# Substitutions in a minibinder against an Asgard pyridoxamine 5'-phosphate oxidase domain protein

The target was a pyridoxamine 5'-phosphate oxidase N-terminal domain-containing protein from the Asgard group, possibly represented here by just one domain.

Target sequence: MKCMKIEDVIDYFKTQPLMYLATIDGDKPKVRPMTLIYHKDTCWFVSIAGRKKIKELEANSFVEFAINPQDREDMSTIRGTGKTILIDDAEIRQDLANAIPWFDGYWESAEDPRFYLYKIDLEKISVQIPVKRDIHIFDLKTGDTEIKSE

Starting minibinder, 91 residues: SELEEVRKMVFKGLIGLLRKLERGEVSSEEGQKIFFNYVIQLFDLEDEDVLRFAAQLMRVYVEYKPSGDAKALVRDILERFYPEEYERYRQ

Backbone model:
Amino acid sequence: MKCMKIEDVIDYFKTQPLMYLATIDGDKPKVRPMTLIYHKDTCWFVSIAGRKKIKELEANSFVEFAINPQDREDMSTIRGTGKTILIDDAEIRQDLANAIPWFDGYWESAEDPRFYLYKIDLEKISVQIPVKRDIHIFDLKTGDTEIKSE
Amino acid sequence: SELEEVRKMVFKGLIGLLRKLERGEVSSEEGQKIFFNYVIQLFDLEDEDVLRFAAQLMRVYVEYKPSGDAKALVRDILERFYPEEYERYRQ
């Protein structure tokens, strides 16, 4: 059985899994289901204009997400923490519009002003390893990995 | 109302998805995933009627999950929740 590496978690992100994304609304937490989009070594998510999370993220860019891989036995609860960046670069917006299979159900084009694209600048990822009863913590700013026993 | 605006947006998205499925541009497995992603975004809203509608769509999704038949899923939703609009589209 091979040791869990960050690449194993990233490979799971490539499936565009359901995540529960937490944001801050003043002093209150807010959470909703979202699709995690992994593209070109980066995690992203999208929103249509008018959603409450847009104002929340404008005021406070810190996020946490949780993913529960229900189709895996080698990993469970994945948590990611970081900061969001609203993307207005036309080339990046077009690239993501092309990469999202359900894009045209919501937006007419990458120039659509109702299309909100966020990059997640990840700082840490943790993953629960059920068989070993370990938590692997990957610090993406330092490159360090910490393993804690449950 | 927020529900009526959501219903119009969902109808447009489902028609687009159905066309892709009918033309073979997406597989049935891809179509089910596109549908799931499209509906899950509705749970970001707080309007009770929208959430009830989204739950109804998700219940039909679960019914079709064993067969994996995305065309049947989308057609059933259109017939069930959009009978007049879908009939006009088919003209």

The site on the target combined strand residues such as P33 and T35, an aromatic stretch including W102 and Y106, and the basic residues R32, R51, K52 and K53. The binder faced it with its first two helices and the loop after the second. All structures and binding outcomes described here came from a predictive model, and none was measured experimentally.

Each candidate was made from the best design so far, called the parent, and compared with it. Substitutions always refer to the binder.

## K20→R and Q41→R

In the starting binder, K20 on the first helix formed a salt bridge with target D104. Q41, on the second, lay against target Y106 and hydrogen-bonded through its backbone to target R51. With both changed to arginine, the candidate ranked far worse and was discarded. The model could not place the binder reliably, so no new contacts could be read. A long, charged side chain may have been hard to accommodate beside Y106 and R51, though the paired change left the cause open.

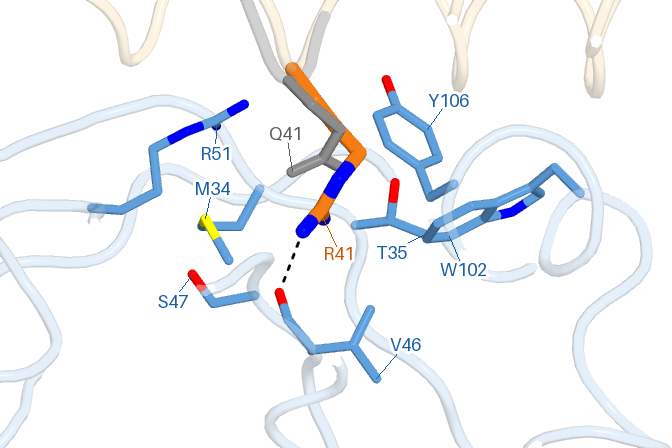
Q41→R with target residues including T35, R51, W102 and Y106; in close-ups the old side chain is gray, the new one orange and the target's residues blue. Here and below, any dashes link polar atoms that lie close in one sampled model; a bond that most other predictions lack is treated as absent in the text.

## G16→S and Q41→M

The next candidate changed Q41 again, along with G16, a first-helix residue that had no lasting contact with the target. Predicted affinity rose, and this became the parent. Binder S16 only grazed target D104, whereas M41 kept the backbone bond to R51 and nestled among target S47, I48, Y106 and W107. Binder K33 also gained a hydrogen bond to the backbone of target Q16, and binder I40 reached target M34. Flexible, nonpolar methionine plausibly suited its largely hydrophobic surroundings, but its effect could not be separated from that of the serine.

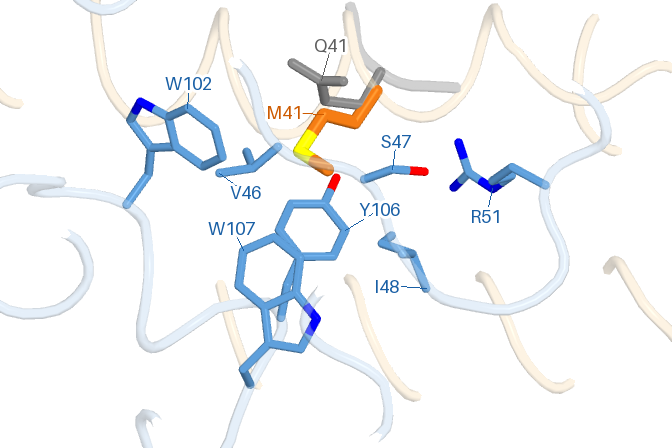
Q41→M with target V46, S47, I48, R51, W102, Y106 and W107.

## E46→D

Binder E46, in the loop, rested against target K52 and formed a salt bridge with it. Shortening it to aspartate left the ranking about level, and the parent was retained. D46 lost the packing but preserved the bridge, suggesting that charge mattered more here than length.

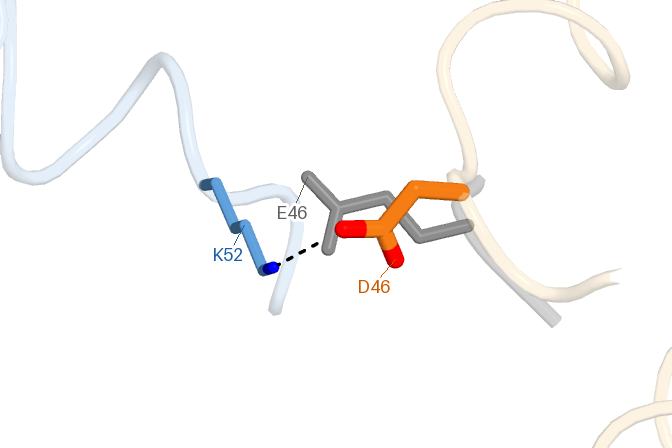
E46→D beside target K52.

## N37→D

On the binder's second helix, N37 hydrogen-bonded to target T35 and sat against both T35 and W102. The aspartate candidate scored above the parent and replaced it. D37 made the same contacts. Elsewhere, binder Y38 gained a hydrogen bond to the backbone of target G105 and M41 reached target V46, while binder M9 lost touch with target I48. The gain belonged to this single substitution, but the contacts did not clearly explain it. A carboxylate may have accepted the threonine's hydrogen bond more strongly, or complemented the site's basic residues from a distance.

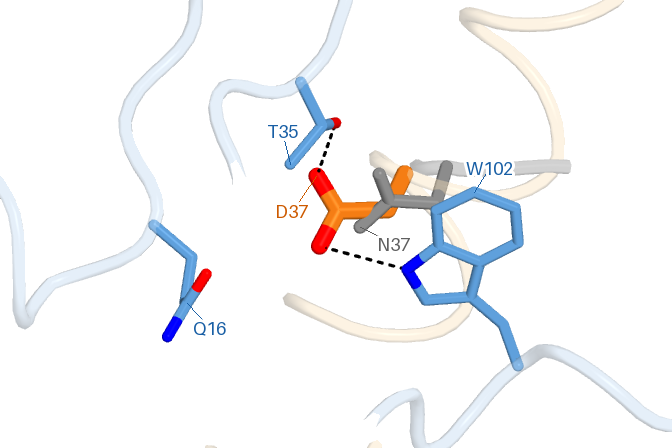
N37→D with target Q16, T35 and W102.

## I34→G and I40→V

Two isoleucines of the second helix were trimmed together. Binder I34 had leaned on target P101 and W102, and I40 on target L18, P33 and M34. Predicted binding hardly moved, and neither change was kept. V40 reached the same partners, while G34 only brushed W102. Valine apparently sufficed at position 40, and the packing at position 34 seemed dispensable.

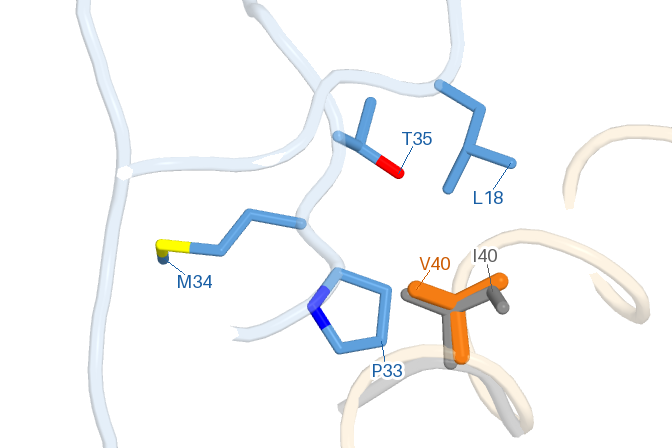
I40→V with target L18, P33, M34 and T35.

## K12→R, F36→Y and Y38→L

In the parent, binder K12 had no persistent partner and F36 touched target L18. Binder Y38 lay against target W102, G105 and Y106, hydrogen-bonded to the G105 backbone, and used its own backbone to bond to Y106. Changing all three brought a predicted gain, and all were carried forward.

R12 now rested on G105 and bonded to its backbone, despite approaching the positive charge of target R114. L38 retained the contacts with W102 and Y106, including the backbone bond, while Y36 only skimmed L18. The binder lost K20's salt bridge to D104, I40's contact with P33 and D44's packing against R51. Arginine may have taken over G105 while leucine fitted the aromatic pair more compactly, but no substitution could be credited alone.

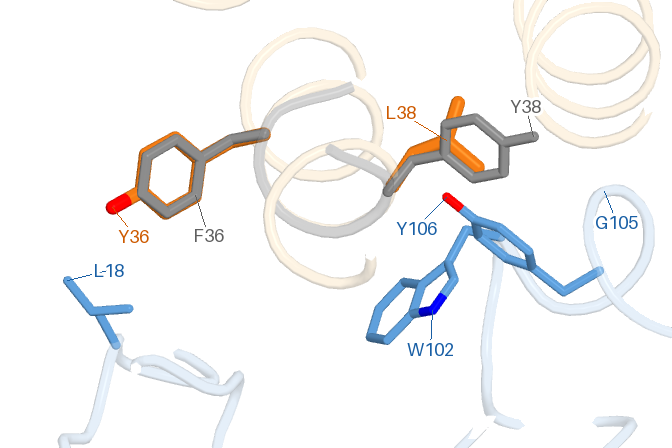
Y38→L and F36→Y with target L18, W102, G105 and Y106.

## K20→R

Binder K20 now donated a hydrogen bond to the backbone of target P101. With arginine there, the candidate ranked alongside the parent, which stayed in place. R20 made the same bond, so either basic side chain seemed adequate. This pointed to Q41→R as the likelier cause of the first candidate's loss, although the parent had since changed.

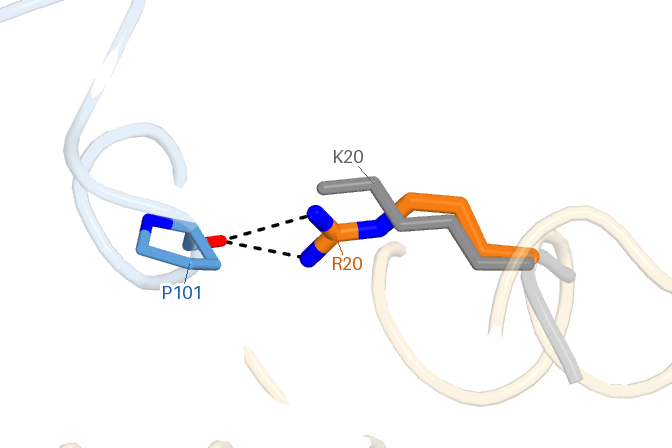
K20→R beside target P101.

## K33→Y, I40→A and L42→M

These substitutions all fell on the second helix. Binder K33 had touched target Q16 and bonded to its backbone, I40 had covered target L18 and M34, and L42 had rested on target Y106. By the model, the candidate was far less likely to bind, and it was dropped. Y33 found no stable partner, A40 made only glancing contact with L18 and T35, and M42 scarcely reached Y106. A new hydrogen bond from binder D37 to target W102 evidently did not compensate. Weakening several points along the helix probably explained the loss, with each one's share unknown.

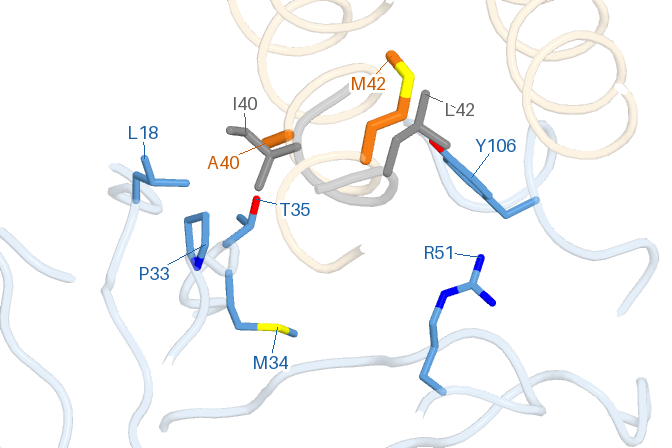
I40→A and L42→M with target L18, P33, M34, T35, R51 and Y106.

## R12→M, K20→V and E46→K

Binder R12 and K20 had bonded to the target backbone at G105 and P101, respectively, and E46 had paired with target K52. Predicted affinity fell sharply when all three were replaced, so the parent stood. M12 and V20, whose side chains cannot donate hydrogen bonds, made no consistent contact. K46 lost the salt bridge and only grazed target R51. Losing the first helix's polar anchors, placing a positive charge near a basic patch, or both could have been responsible.

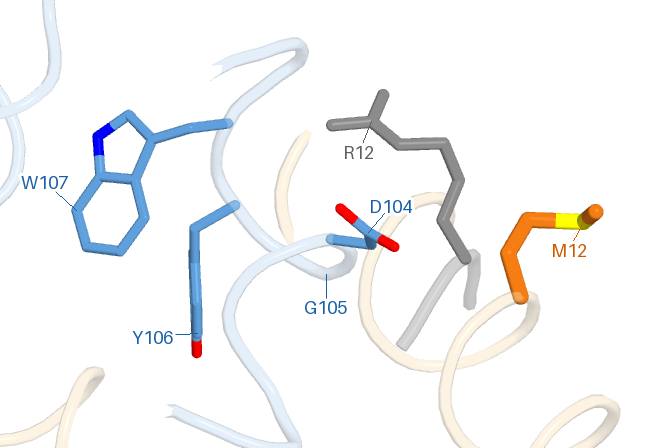
R12→M with target D104, G105, Y106 and W107.

## M9→S, K20→R and R75→E

Binder M9 had touched target Y106, K20 had bonded to the P101 backbone, and R75, on the fourth helix, had no regular target contact. The candidate scored about even with the parent and was not adopted. S9 still touched Y106, R20 preserved the bond, and E75 also lacked a partner. Binder R12 no longer lay near target R114, without evident benefit. Position 9 appeared not to need a large side chain.

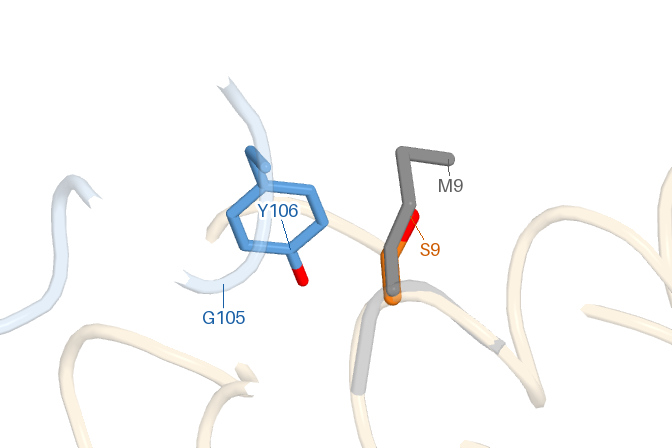
M9→S with target G105 and Y106.

## L42→I

Binder L42, which lay against target Y106, was exchanged for its isomer. There was no appreciable predicted gain or loss, and leucine was kept. I42 maintained the contact. Nearby, binder D44 gained packing against target R51 but lost its salt bridge to R32 and its packing against K53. Either branched hydrocarbon seemed to suit the tyrosine.

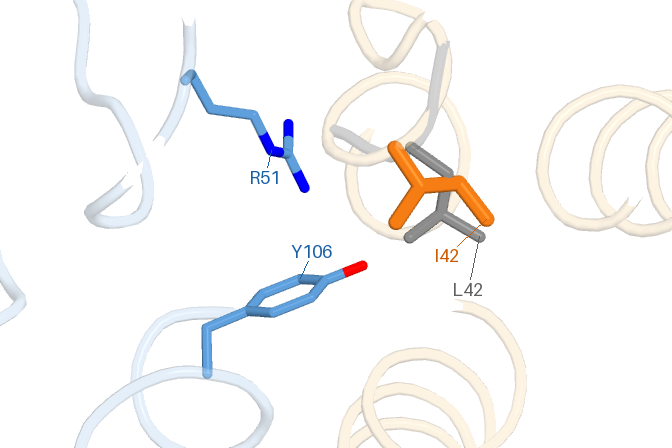
L42→I with target R51 and Y106.

## L42→D

The same leucine beside target Y106 was next changed to aspartate. This candidate ranked worse and was set aside. D42 hydrogen-bonded to Y106 instead of packing against it, and binder D44 lost its packing against target K53. Since isoleucine had been tolerated, the new bond probably failed to repay the lost nonpolar contact and the cost of stripping water from a carboxylate.

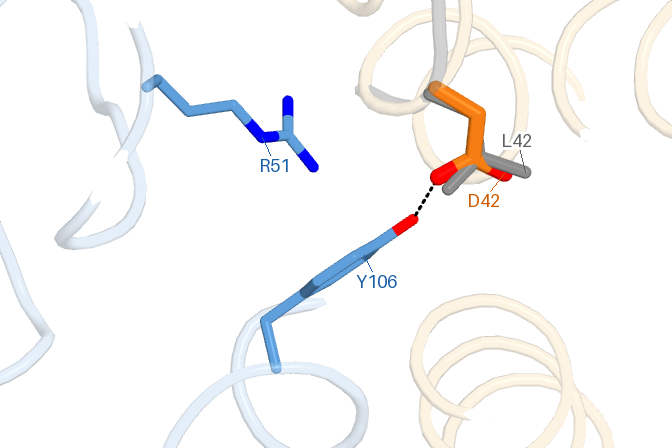
L42→D with target R51 and Y106.

## M9→S and M41→Q

Binder M9 had touched target Y106, while M41 had sat among target V46, I48, W102, Y106 and W107, with its backbone bonded to R51. Predicted affinity was essentially unchanged, and the parent kept both methionines. S9 again touched Y106. Q41 retained the backbone bond and the contacts with W102 and Y106, gave up the other packing, and hydrogen-bonded to target T35. Binder I40 shifted from target M34 to P33, and D44 came against R51. The polar bond may have offset the reduced packing, a caution against attributing the earlier gain to methionine alone.

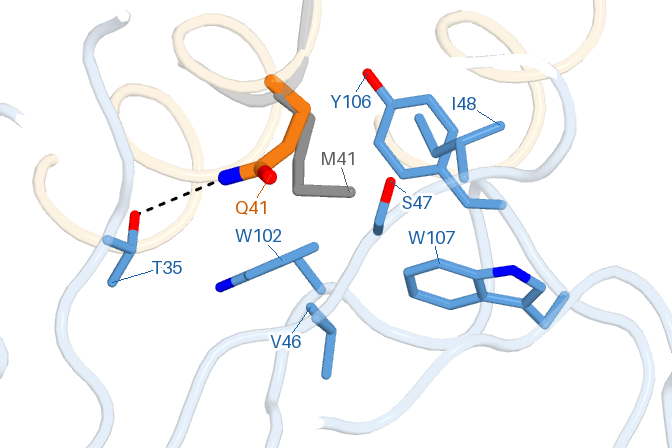
M41→Q with target T35, V46, I48, W102, Y106 and W107.

## M41→W

Tryptophan then replaced binder M41 in its pocket between target V46, I48 and the aromatic residues. The result was a large predicted loss, and the candidate was rejected. W41 touched the same pocket residues and S47 as well, but the backbone bond to target R51 disappeared. Binder I40 also lost target M34, and D44 its packing against K53. The rigid ring was probably too bulky to let the helix seat properly, whereas the slimmer methionine and glutamine had both preserved the backbone bond.

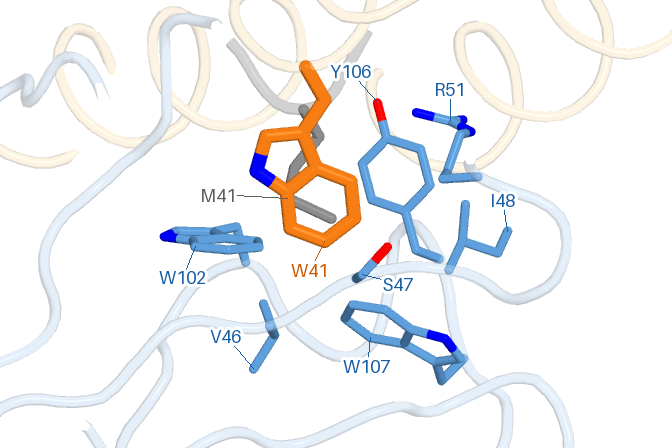
M41→W with target V46, S47, I48, R51, W102, Y106 and W107.

## Y36→R and L38→M

Binder Y36 had made only faint contact with target L18, while L38 had lain against target W102 and Y106. The candidate scored below the parent and was not kept. R36 gained a hydrogen bond to the backbone of target Q16, and binder M41 reached target S47. M38 kept the W102 contact and its backbone bond to Y106 but no longer packed against that tyrosine. This lost packing was a plausible cause, although the arginine could also have contributed.

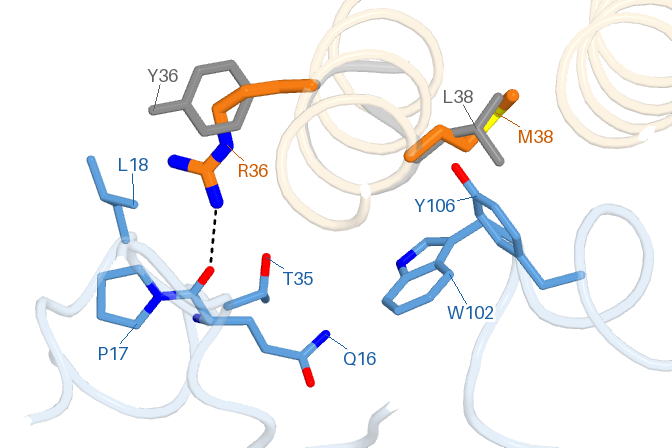
L38→M and Y36→R with target Q16, L18, W102 and Y106.

## The final design

The best design overall was the candidate that introduced K12→R, F36→Y and Y38→L, having inherited G16→S, Q41→M and N37→D. It ranked far better than the starting binder, and its interface was predicted with confidence.

Final sequence: SELEEVRKMVFRGLISLLRKLERGEVSSEEGQKIFYDLVIMLFDLEDEDVLRFAAQLMRVYVEYKPSGDAKALVRDILERFYPEEYERYRQ

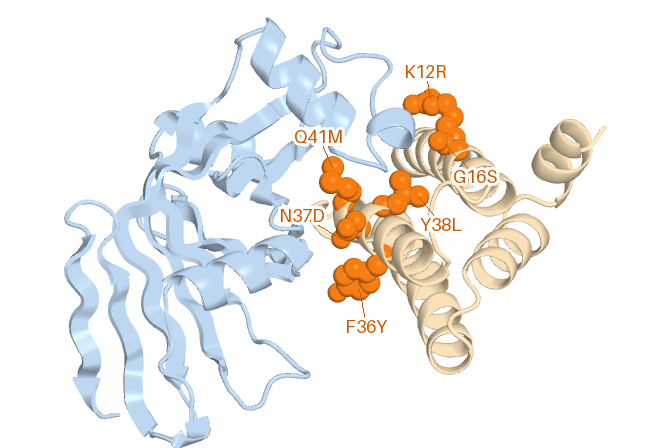
The whole final complex, with the target in pale blue, the binder in pale orange and the side chains that differ from the start as orange spheres.

## What the target wanted from a binder

The predictions favored a second helix seated closely against target W102 and Y106. On the binder, this meant aspartate at 37 beside target T35, leucine at 38, and leucine or isoleucine at 42. Position 41 suited a slim, uncharged side chain, methionine or glutamine, that preserved the backbone bond to target R51. Isoleucine or valine served at 40, against target L18 and M34.

Polar contacts flanked this core, with evidence mostly from combined substitutions. The favored binder had R12, lysine or arginine at 20, and K33 donating hydrogen bonds to the target backbone. It also presented acidic loop residues to the basic patch: D44, which was never varied, and glutamate or aspartate at 46. Binder positions 9, 34 and 75 appeared tolerant.

The model disfavored tryptophan at 41, probably arginine there too, and aspartate at 42. It also penalized combinations that thinned the second helix's packing, or that removed the first helix's hydrogen-bond donors while reversing the charge at 46. An added hydrogen bond did not reliably make up for lost packing against target Y106.